Client: The target is an S24 family peptidase from an Alphaproteobacteria bacterium, possibly just one domain, and the binder is an antibody Fv.

Target sequence: MTGTEPIPVRSAARGGGDQEMFLEDGPIGYTPRPSNLNGVRGAYAIYMIGDSMEPRYQQGWLLHVNPFKPAIRGRDVVVYKKDKAALIKQFVGWERDALVLRQLNPARELKIPREEVAEVHLVVGVDQEG

Starting Fv: VH: QVQLVQSGAEVKKPGSSVKVSCKASGGSFSSSAVGWVRQAPGQGLEWMGVILPFLGLTDYPQRFQGRVTITADESTATAYMELRSLRSDDTAVYYCARNDPESGSPHAFPYWGQGTLVTVSS VL: DIQMTQSPSSLSASVGDRVTITCRASDMDEDFLNWYQHKPGEAPKLLIYSASNLQTGVPSRFSGSGSGTDFTLTINNLQPEDFATYYCQQDDDTPLSFGGGTKVEIK

Modelled complex:
Amino acid sequence: MTGTEPIPVRSAARGGGDQEMFLEDGPIGYTPRPSNLNGVRGAYAIYMIGDSMEPRYQQGWLLHVNPFKPAIRGRDVVVYKKDKAALIKQFVGWERDALVLRQLNPARELKIPREEVAEVHLVVGVDQEG
Amino acid sequence: QVQLVQSGAEVKKPGSSVKVSCKASGGSFSSSAVGWVRQAPGQGLEWMGVILPFLGLTDYPQRFQGRVTITADESTATAYMELRSLRSDDTAVYYCARNDPESGSPHAFPYWGQGTLVTVSS
Amino acid sequence: DIQMTQSPSSLSASVGDRVTITCRASDMDEDFLNWYQHKPGEAPKLLIYSASNLQTGVPSRFSGSGSGTDFTLTINNLQPEDFATYYCQQDDDTPLSFGGGTKVEIK
């Protein structure tokens, strides 16, 4: 595997009331690799679920993710919590006790306790056709 | 305290493989990247690859194409690096390293194992 | 892939001196550049992360600066324990890569 093959599409089901998704087992398919993910072996795609990032991302749009690039203030991220919940939000930064995120719809800031955060992956593109 | 303890030194023949273990204690194993770095005699540090244990995602440099496999076992908090088709120029000290998921700096590695000498000789 | 070029490859200095080590990247979008100290028989030690942030427990005589493609590690008031090889490492894009190292020898 040289990082030029199609990337896996990961699926999630909408969870409870916190606009969280729960990652399902295994990929549901593969999508052509975008050029900005060439050489990134662990790259993947994930569907936007819900409307919290409208108008930037619509439900069902396919987001391209580089799990190895650092989060950057103002860029969008997929946040994985240790309980397997995932969120797609704008990255604001880290506070002493929390990861700080922003959603666009409704506009508000969110804080996730630092000890609940597993990984933060950078969104690097979107494909409206899914 | 976060600690990384690696498996012991190994002597190998060309053409064989080696699997070095890196057992972590302290901190959350599943939320930390684990990197592998080696240093051959007289050479600098050389990046070998990384695993994100939570989803098992890996990345490797092109120069190790098909020869390296990095894995993690969350139940034992242990990462592994397997290097196959060994050559004499693979003689090196191999280190595992771990980021600090709670520091907010996920791509710097403050925690390192003690190193594992792998000697490849005929 | 991002290539990292360190200079000088070695230097000699006296206790109390100020030394400067440079690292140039072939390409960088952000300032995700780290500095490590490595002594024979020991694991590498993180000194500076994200170009200028001092790692916890590292003496304040170490500092990092730079942006874009040019980065600098500065050691003020060089001490006998600072005899080591220093490496930059980019974390801006995969695969990660190290500079070639700078050996600092105490006169």

Where is the site?

Consultant: It spans the target loop from P67 to I72, strand residues including Y80, W94 and E119, and helical R114. Binder residues carry HC or LC, for heavy or light chain, and the rest are the target's. Numbering is sequential along each chain. All structures and changes in binding here are predictions, not measurements.

Client: The first trial swaps L to Q at position 52 and L to Y at position 57, both in HC CDR-H2.

Consultant: The modelled interface deteriorates sharply. Originally HC L52 rests on P67 and F68, and HC L57 on Y44 and P67. The variant has no reliable placement, so its contacts cannot be read.

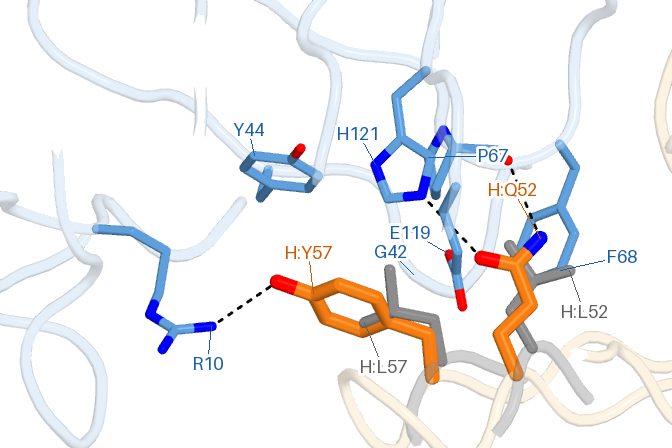
HC L to Q at position 52 and L to Y at position 57 near P67 and F68, with old side chains gray, new ones orange and target residues blue. Only one of the repeated predictions is pictured each time, with dashes for its possible hydrogen bonds; a bond that most other predictions lack is treated as absent in the text.

Client: What about G to L at position 104 and H to F at position 107, in HC CDR-H3?

Consultant: Predicted binding hardly changes. HC F107 still lies against F68 but lacks the histidine's hydrogen bond to its backbone, while HC L104 only grazes P70. That bond appears dispensable in this combination.

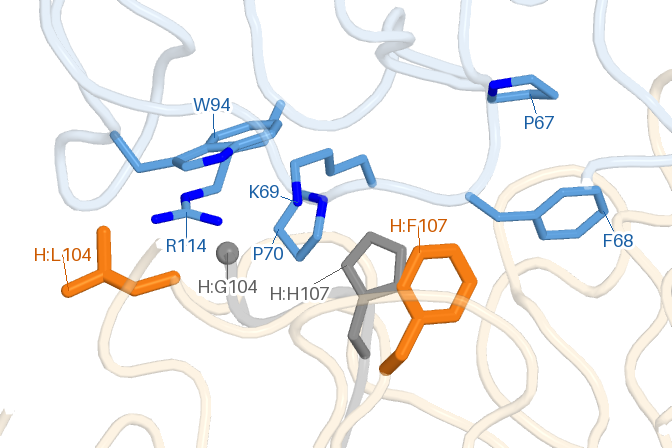
HC G to L at position 104 and H to F at position 107, with F68, P70 and W94.

Client: And HC G to E at position 104, alone?

Consultant: The calculation is indifferent. Glutamate lies against W94, which glycine only brushed, but the added contact brings no evident benefit.

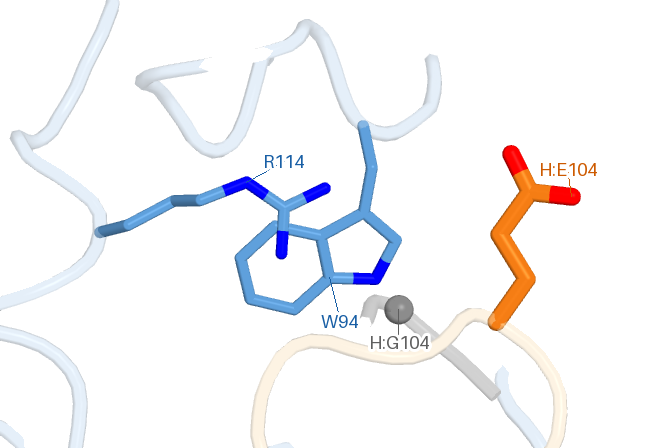
HC G to E at position 104, with W94 and R114.

Client: Next, HC L to G at position 55 and D to L at position 59, in CDR-H2.

Consultant: This is strongly disfavored by the calculation. HC L55 had leaned on Y80, while HC D59 met F68 and hydrogen-bonded to the R41 backbone. Glycine has no side chain and leucine's cannot make that bond, but with no trustworthy pose, either explanation is conjecture.

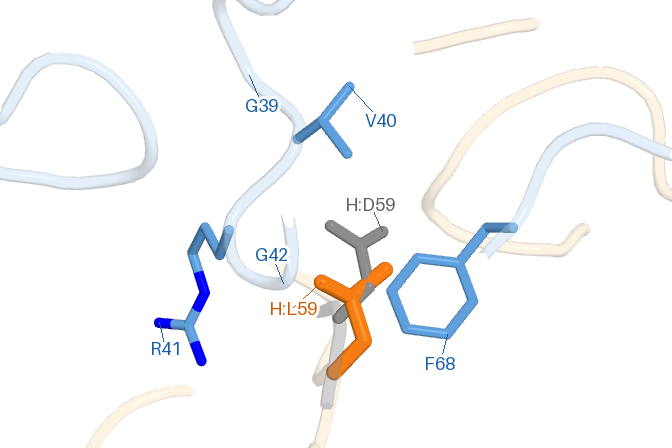
HC D to L at position 59, with R41 and F68.

Client: Take three HC swaps: S to L at position 31 in CDR-H1, L to F at position 52, and H to P at position 107.

Consultant: They are predicted to weaken binding greatly. The original residues touch A118, P67 and F68, and the variant finds no convincing pose. Added bulk or a proline-constrained loop could be responsible.

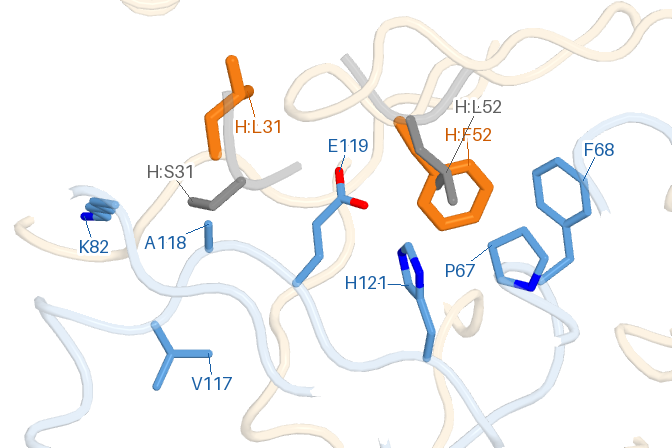
HC S to L at position 31 and L to F at position 52, with P67, F68 and A118.

Client: How does HC S to E at position 28, in CDR-H1, fare?

Consultant: The modelled interface is about as good as before. Glutamate reaches K82, which serine scarcely met, but forms no salt bridge despite the opposite charges.

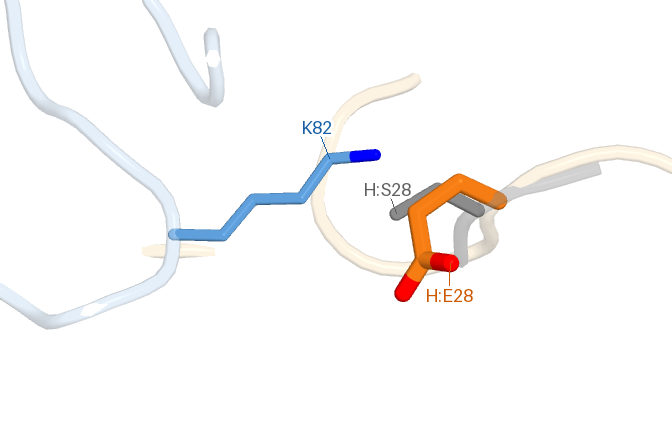
HC S to E at position 28, beside K82.

Client: And HC F to L at position 54, in CDR-H2?

Consultant: That is predicted to strengthen binding, and it becomes the current lead. Leucine keeps contact with Y80, K84 and E119, including the backbone hydrogen bond to E119, but gives up K82 and A118. Neighboring HC L55 shifts from Y80 to R10. The smaller hydrophobic side chain may let the loop settle more comfortably.

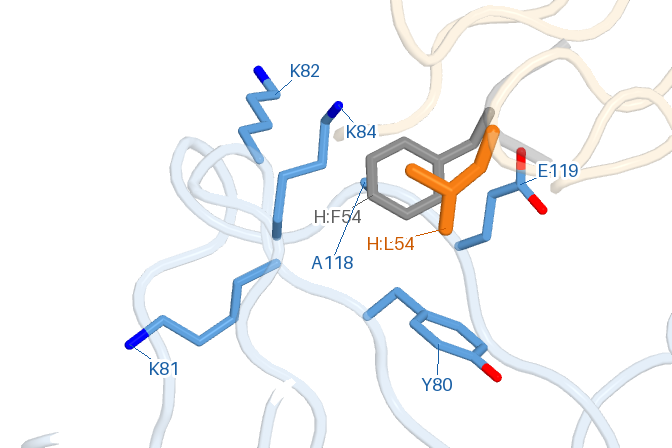
HC F to L at position 54, with Y80, K84 and E119.

Client: On that lead, what of HC V to M at position 50 and L to E at position 55, in CDR-H2?

Consultant: The calculation disfavors them heavily. HC M50 meets F68 as valine did. HC E55 trades leucine's packing against R10 and L23 for a salt bridge with R10. The charge pair may not repay the lost nonpolar contact, or methionine may fit poorly.

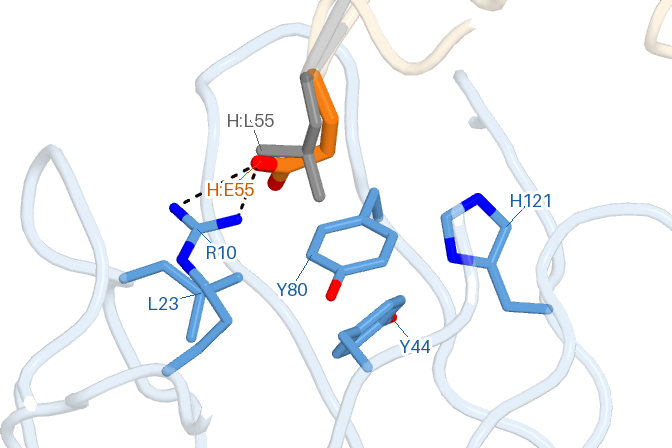
HC L to E at position 55, with R10 and L23.

Client: Now HC L to I at position 52, HC L to V at position 57, and LC D to S at position 93 in CDR-L3.

Consultant: The modelled interface deteriorates badly. HC I52 adds contact with E119, but the shorter HC V57 loses Y44 and P67. HC L54 loses its backbone bond to E119, and HC L55 leaves R10 and L23 for H121. LC S93 only skims K69, like the aspartate. Even conservative swaps seem able to unsettle CDR-H2.

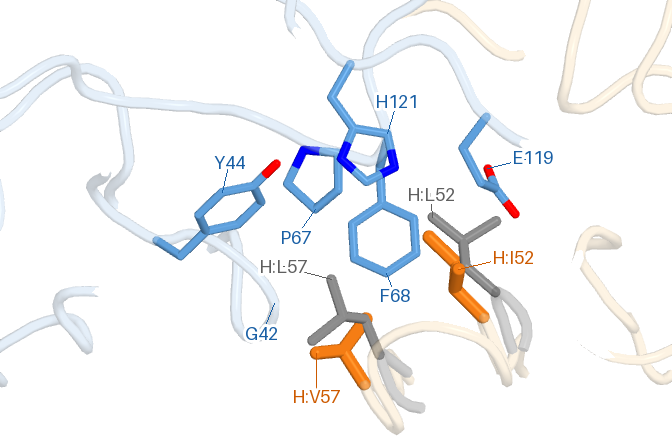
HC L to I at position 52 and L to V at position 57, with Y44, P67 and E119.

Client: What about HC L to M at position 52, L to Q at position 54 and T to F at position 58?

Consultant: Binding is predicted to weaken. HC M52 exchanges P67 for E119, HC Q54 loses K84, and HC F58 reaches M1. HC D59 gains a salt bridge and a hydrogen bond with R41, which apparently cannot offset the changes nearby.

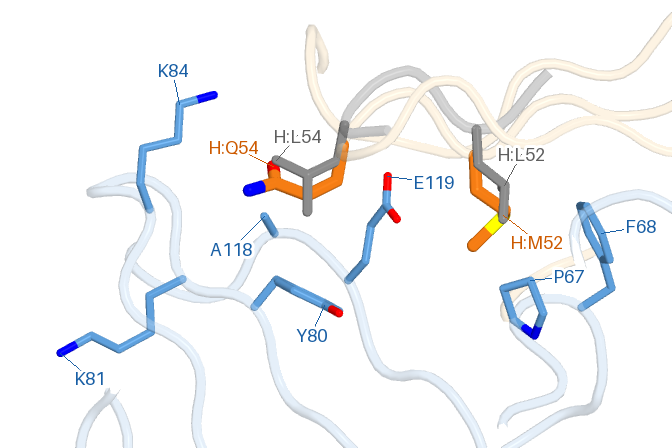
HC L to M at position 52 and L to Q at position 54, with P67, Y80 and E119.

Client: The next trial has HC P to L at position 101, in CDR-H3, and LC D to Y at position 92, in CDR-L3.

Consultant: The pair is favored by the calculation and becomes the current lead. Proline only grazed W94, whereas HC L101 nestles against W94 and V117 and makes a backbone hydrogen bond to R114. Leucine offers both nonpolar surface and the backbone NH that proline lacks. LC Y92 retains the backbone bond to K69, and LC D93 gains a salt bridge with that lysine. Either swap could contribute.

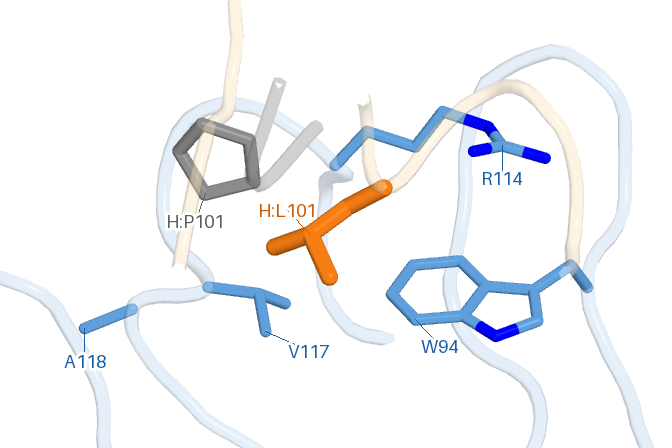
HC P to L at position 101, with W94, R114 and V117.

Client: From there, consider HC F to Q at position 29 in CDR-H1, HC L to E at position 54, and LC D to F at position 93.

Consultant: These are predicted to weaken binding. HC E54 pairs with K84 but sits close to the like-charged E119. LC F93 replaces the K69 salt bridge with packing, and LC Y92 loses its bond to K69. HC Q29 has no lasting contact. Repulsion and the lost bonds are both plausible causes.

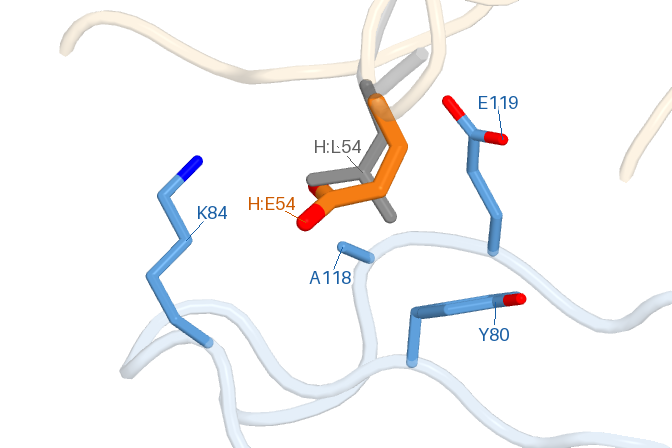
HC L to E at position 54, with K84 and E119.

Client: And HC D to V at position 59 with LC F to M at position 32, in CDR-L1?

Consultant: The modelled interface suffers a large deterioration. HC V59 still touches F68, but LC M32 keeps only P70, letting go of I72. HC V50 also loses F68, HC L101 loses V117, and the LC D93 salt bridge disappears. Such scattered losses suggest the whole Fv sits differently.

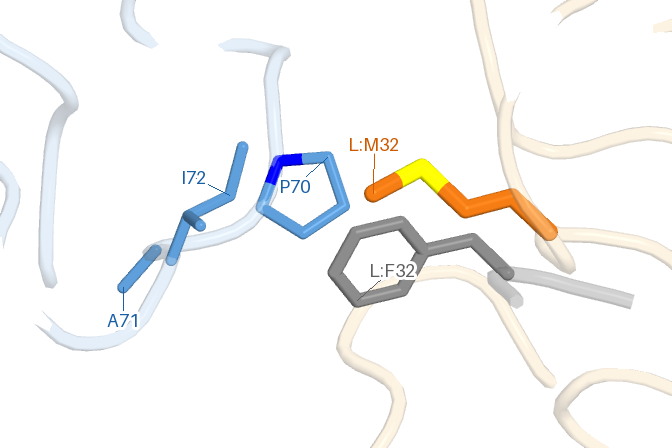
LC F to M at position 32, with P70 and I72.

Client: How about HC S to T at position 30, in CDR-H1, and L to F at position 55?

Consultant: Predicted binding stays about level. HC T30 loses serine's hydrogen bond to the R114 backbone. HC F55 keeps L23 and exchanges R10 for Y80 and H121, so this spot seems to accept another hydrophobic side chain.

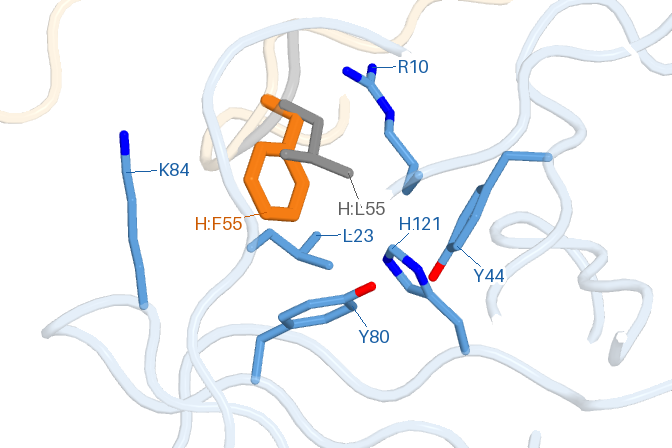
HC L to F at position 55, with L23, Y80 and H121.

Client: Then HC S to K at position 30 and LC Y to F at position 92?

Consultant: The calculation shows no real preference. HC K30 gives up the R114 bond and approaches the like-charged K84, at no apparent net cost. LC F92 preserves the backbone bond to K69, which needs no tyrosine hydroxyl.

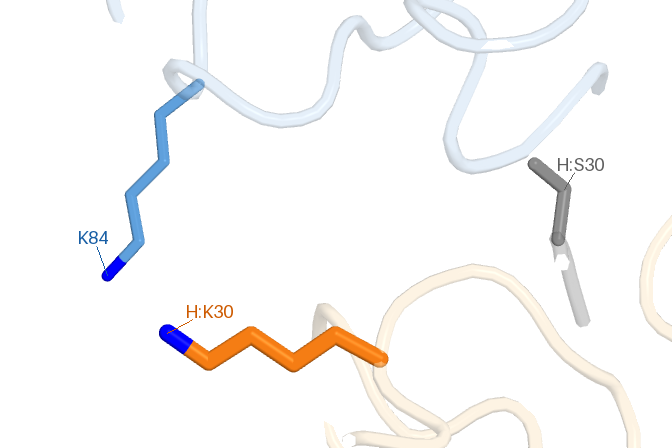
HC S to K at position 30 near K84, with the old binder laid onto the new pose.

Client: What about HC L to R at position 52, with S to T at position 103 and S to N at position 105 in CDR-H3?

Consultant: The modelled interface improves, making this the current lead. HC R52 stays against F68, hydrogen-bonds to the P67 backbone and forms a salt bridge with E119. Its long stem can pack while its charged tip reaches polar partners. HC S32 gains a bond to the A118 backbone, and LC Y92 now rests on K69. HC T103 makes no stable contact and HC N105 only brushes P70, so arginine is the likeliest contributor, though it is never tried alone.

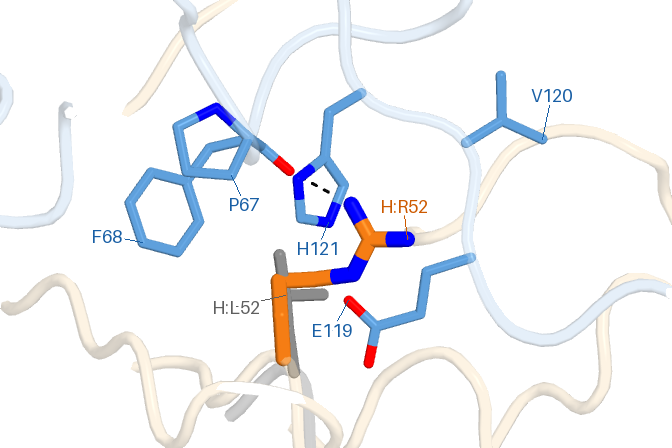
HC L to R at position 52, with P67, F68 and E119.

Client: And HC G to Y at position 104 with LC F to Y at position 32?

Consultant: That combination is disfavored by the calculation. HC Y104 lies against W94 and hydrogen-bonds to R114, but glycine's backbone bond to W94 is gone. LC Y32 keeps P70 and I72 and adds a bond to the A71 backbone, while LC Y92 stops packing against K69. With gains and losses on both chains, the contacts leave the cause unclear.

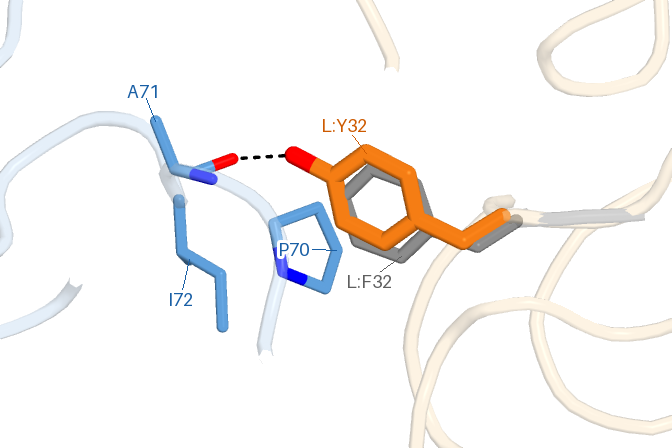
LC F to Y at position 32, with P70, A71 and I72.

Client: Which design comes out best?

Consultant: The current lead, predicted to bind far more strongly than the start, with a confidently modelled interface. It carries HC R52, L54, L101, T103 and N105, plus LC Y92.

Final Fv: VH: QVQLVQSGAEVKKPGSSVKVSCKASGGSFSSSAVGWVRQAPGQGLEWMGVIRPLLGLTDYPQRFQGRVTITADESTATAYMELRSLRSDDTAVYYCARNDLETGNPHAFPYWGQGTLVTVSS VL: DIQMTQSPSSLSASVGDRVTITCRASDMDEDFLNWYQHKPGEAPKLLIYSASNLQTGVPSRFSGSGSGTDFTLTINNLQPEDFATYYCQQDYDTPLSFGGGTKVEIK

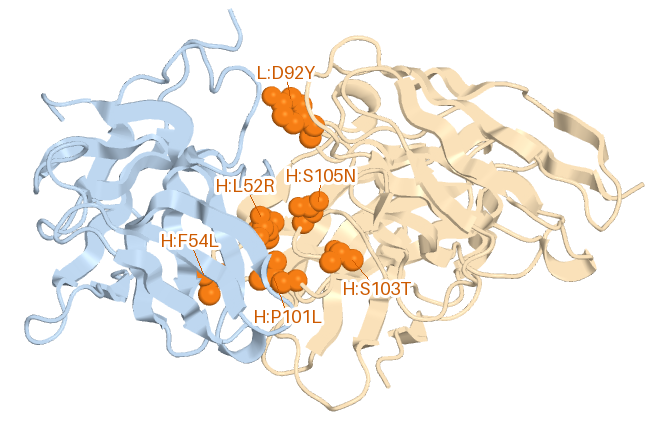
The final complex, with the target pale blue, the binder pale orange and side chains that differ from the start as orange spheres.

Client: So what does this target want from a binder?

Consultant: The predictions favor enclosing F68 with HC V50, R52, D59 and H107 and LC T94, while LC F32 covers P70 and I72. Nonpolar surfaces suit leucines: HC L54 on Y80, HC L55 on L23, HC L57 on Y44 and P67, and HC L101 on W94 and V117. Phenylalanine also appears acceptable at HC positions 55 and 107. The favored charge pairs are HC R52 with E119 and LC D93 with K69, beside an aromatic LC residue at position 92.

The predictions discourage polar replacements at HC position 54, glycine or glutamate at HC position 55, hydrophobic replacements for HC D59, and changes to HC L57 or LC F32, although all that evidence comes from combined swaps. Enlarging HC G104 brings no predicted gain, and a new salt bridge is not enough when nearby packing or bonds are lost.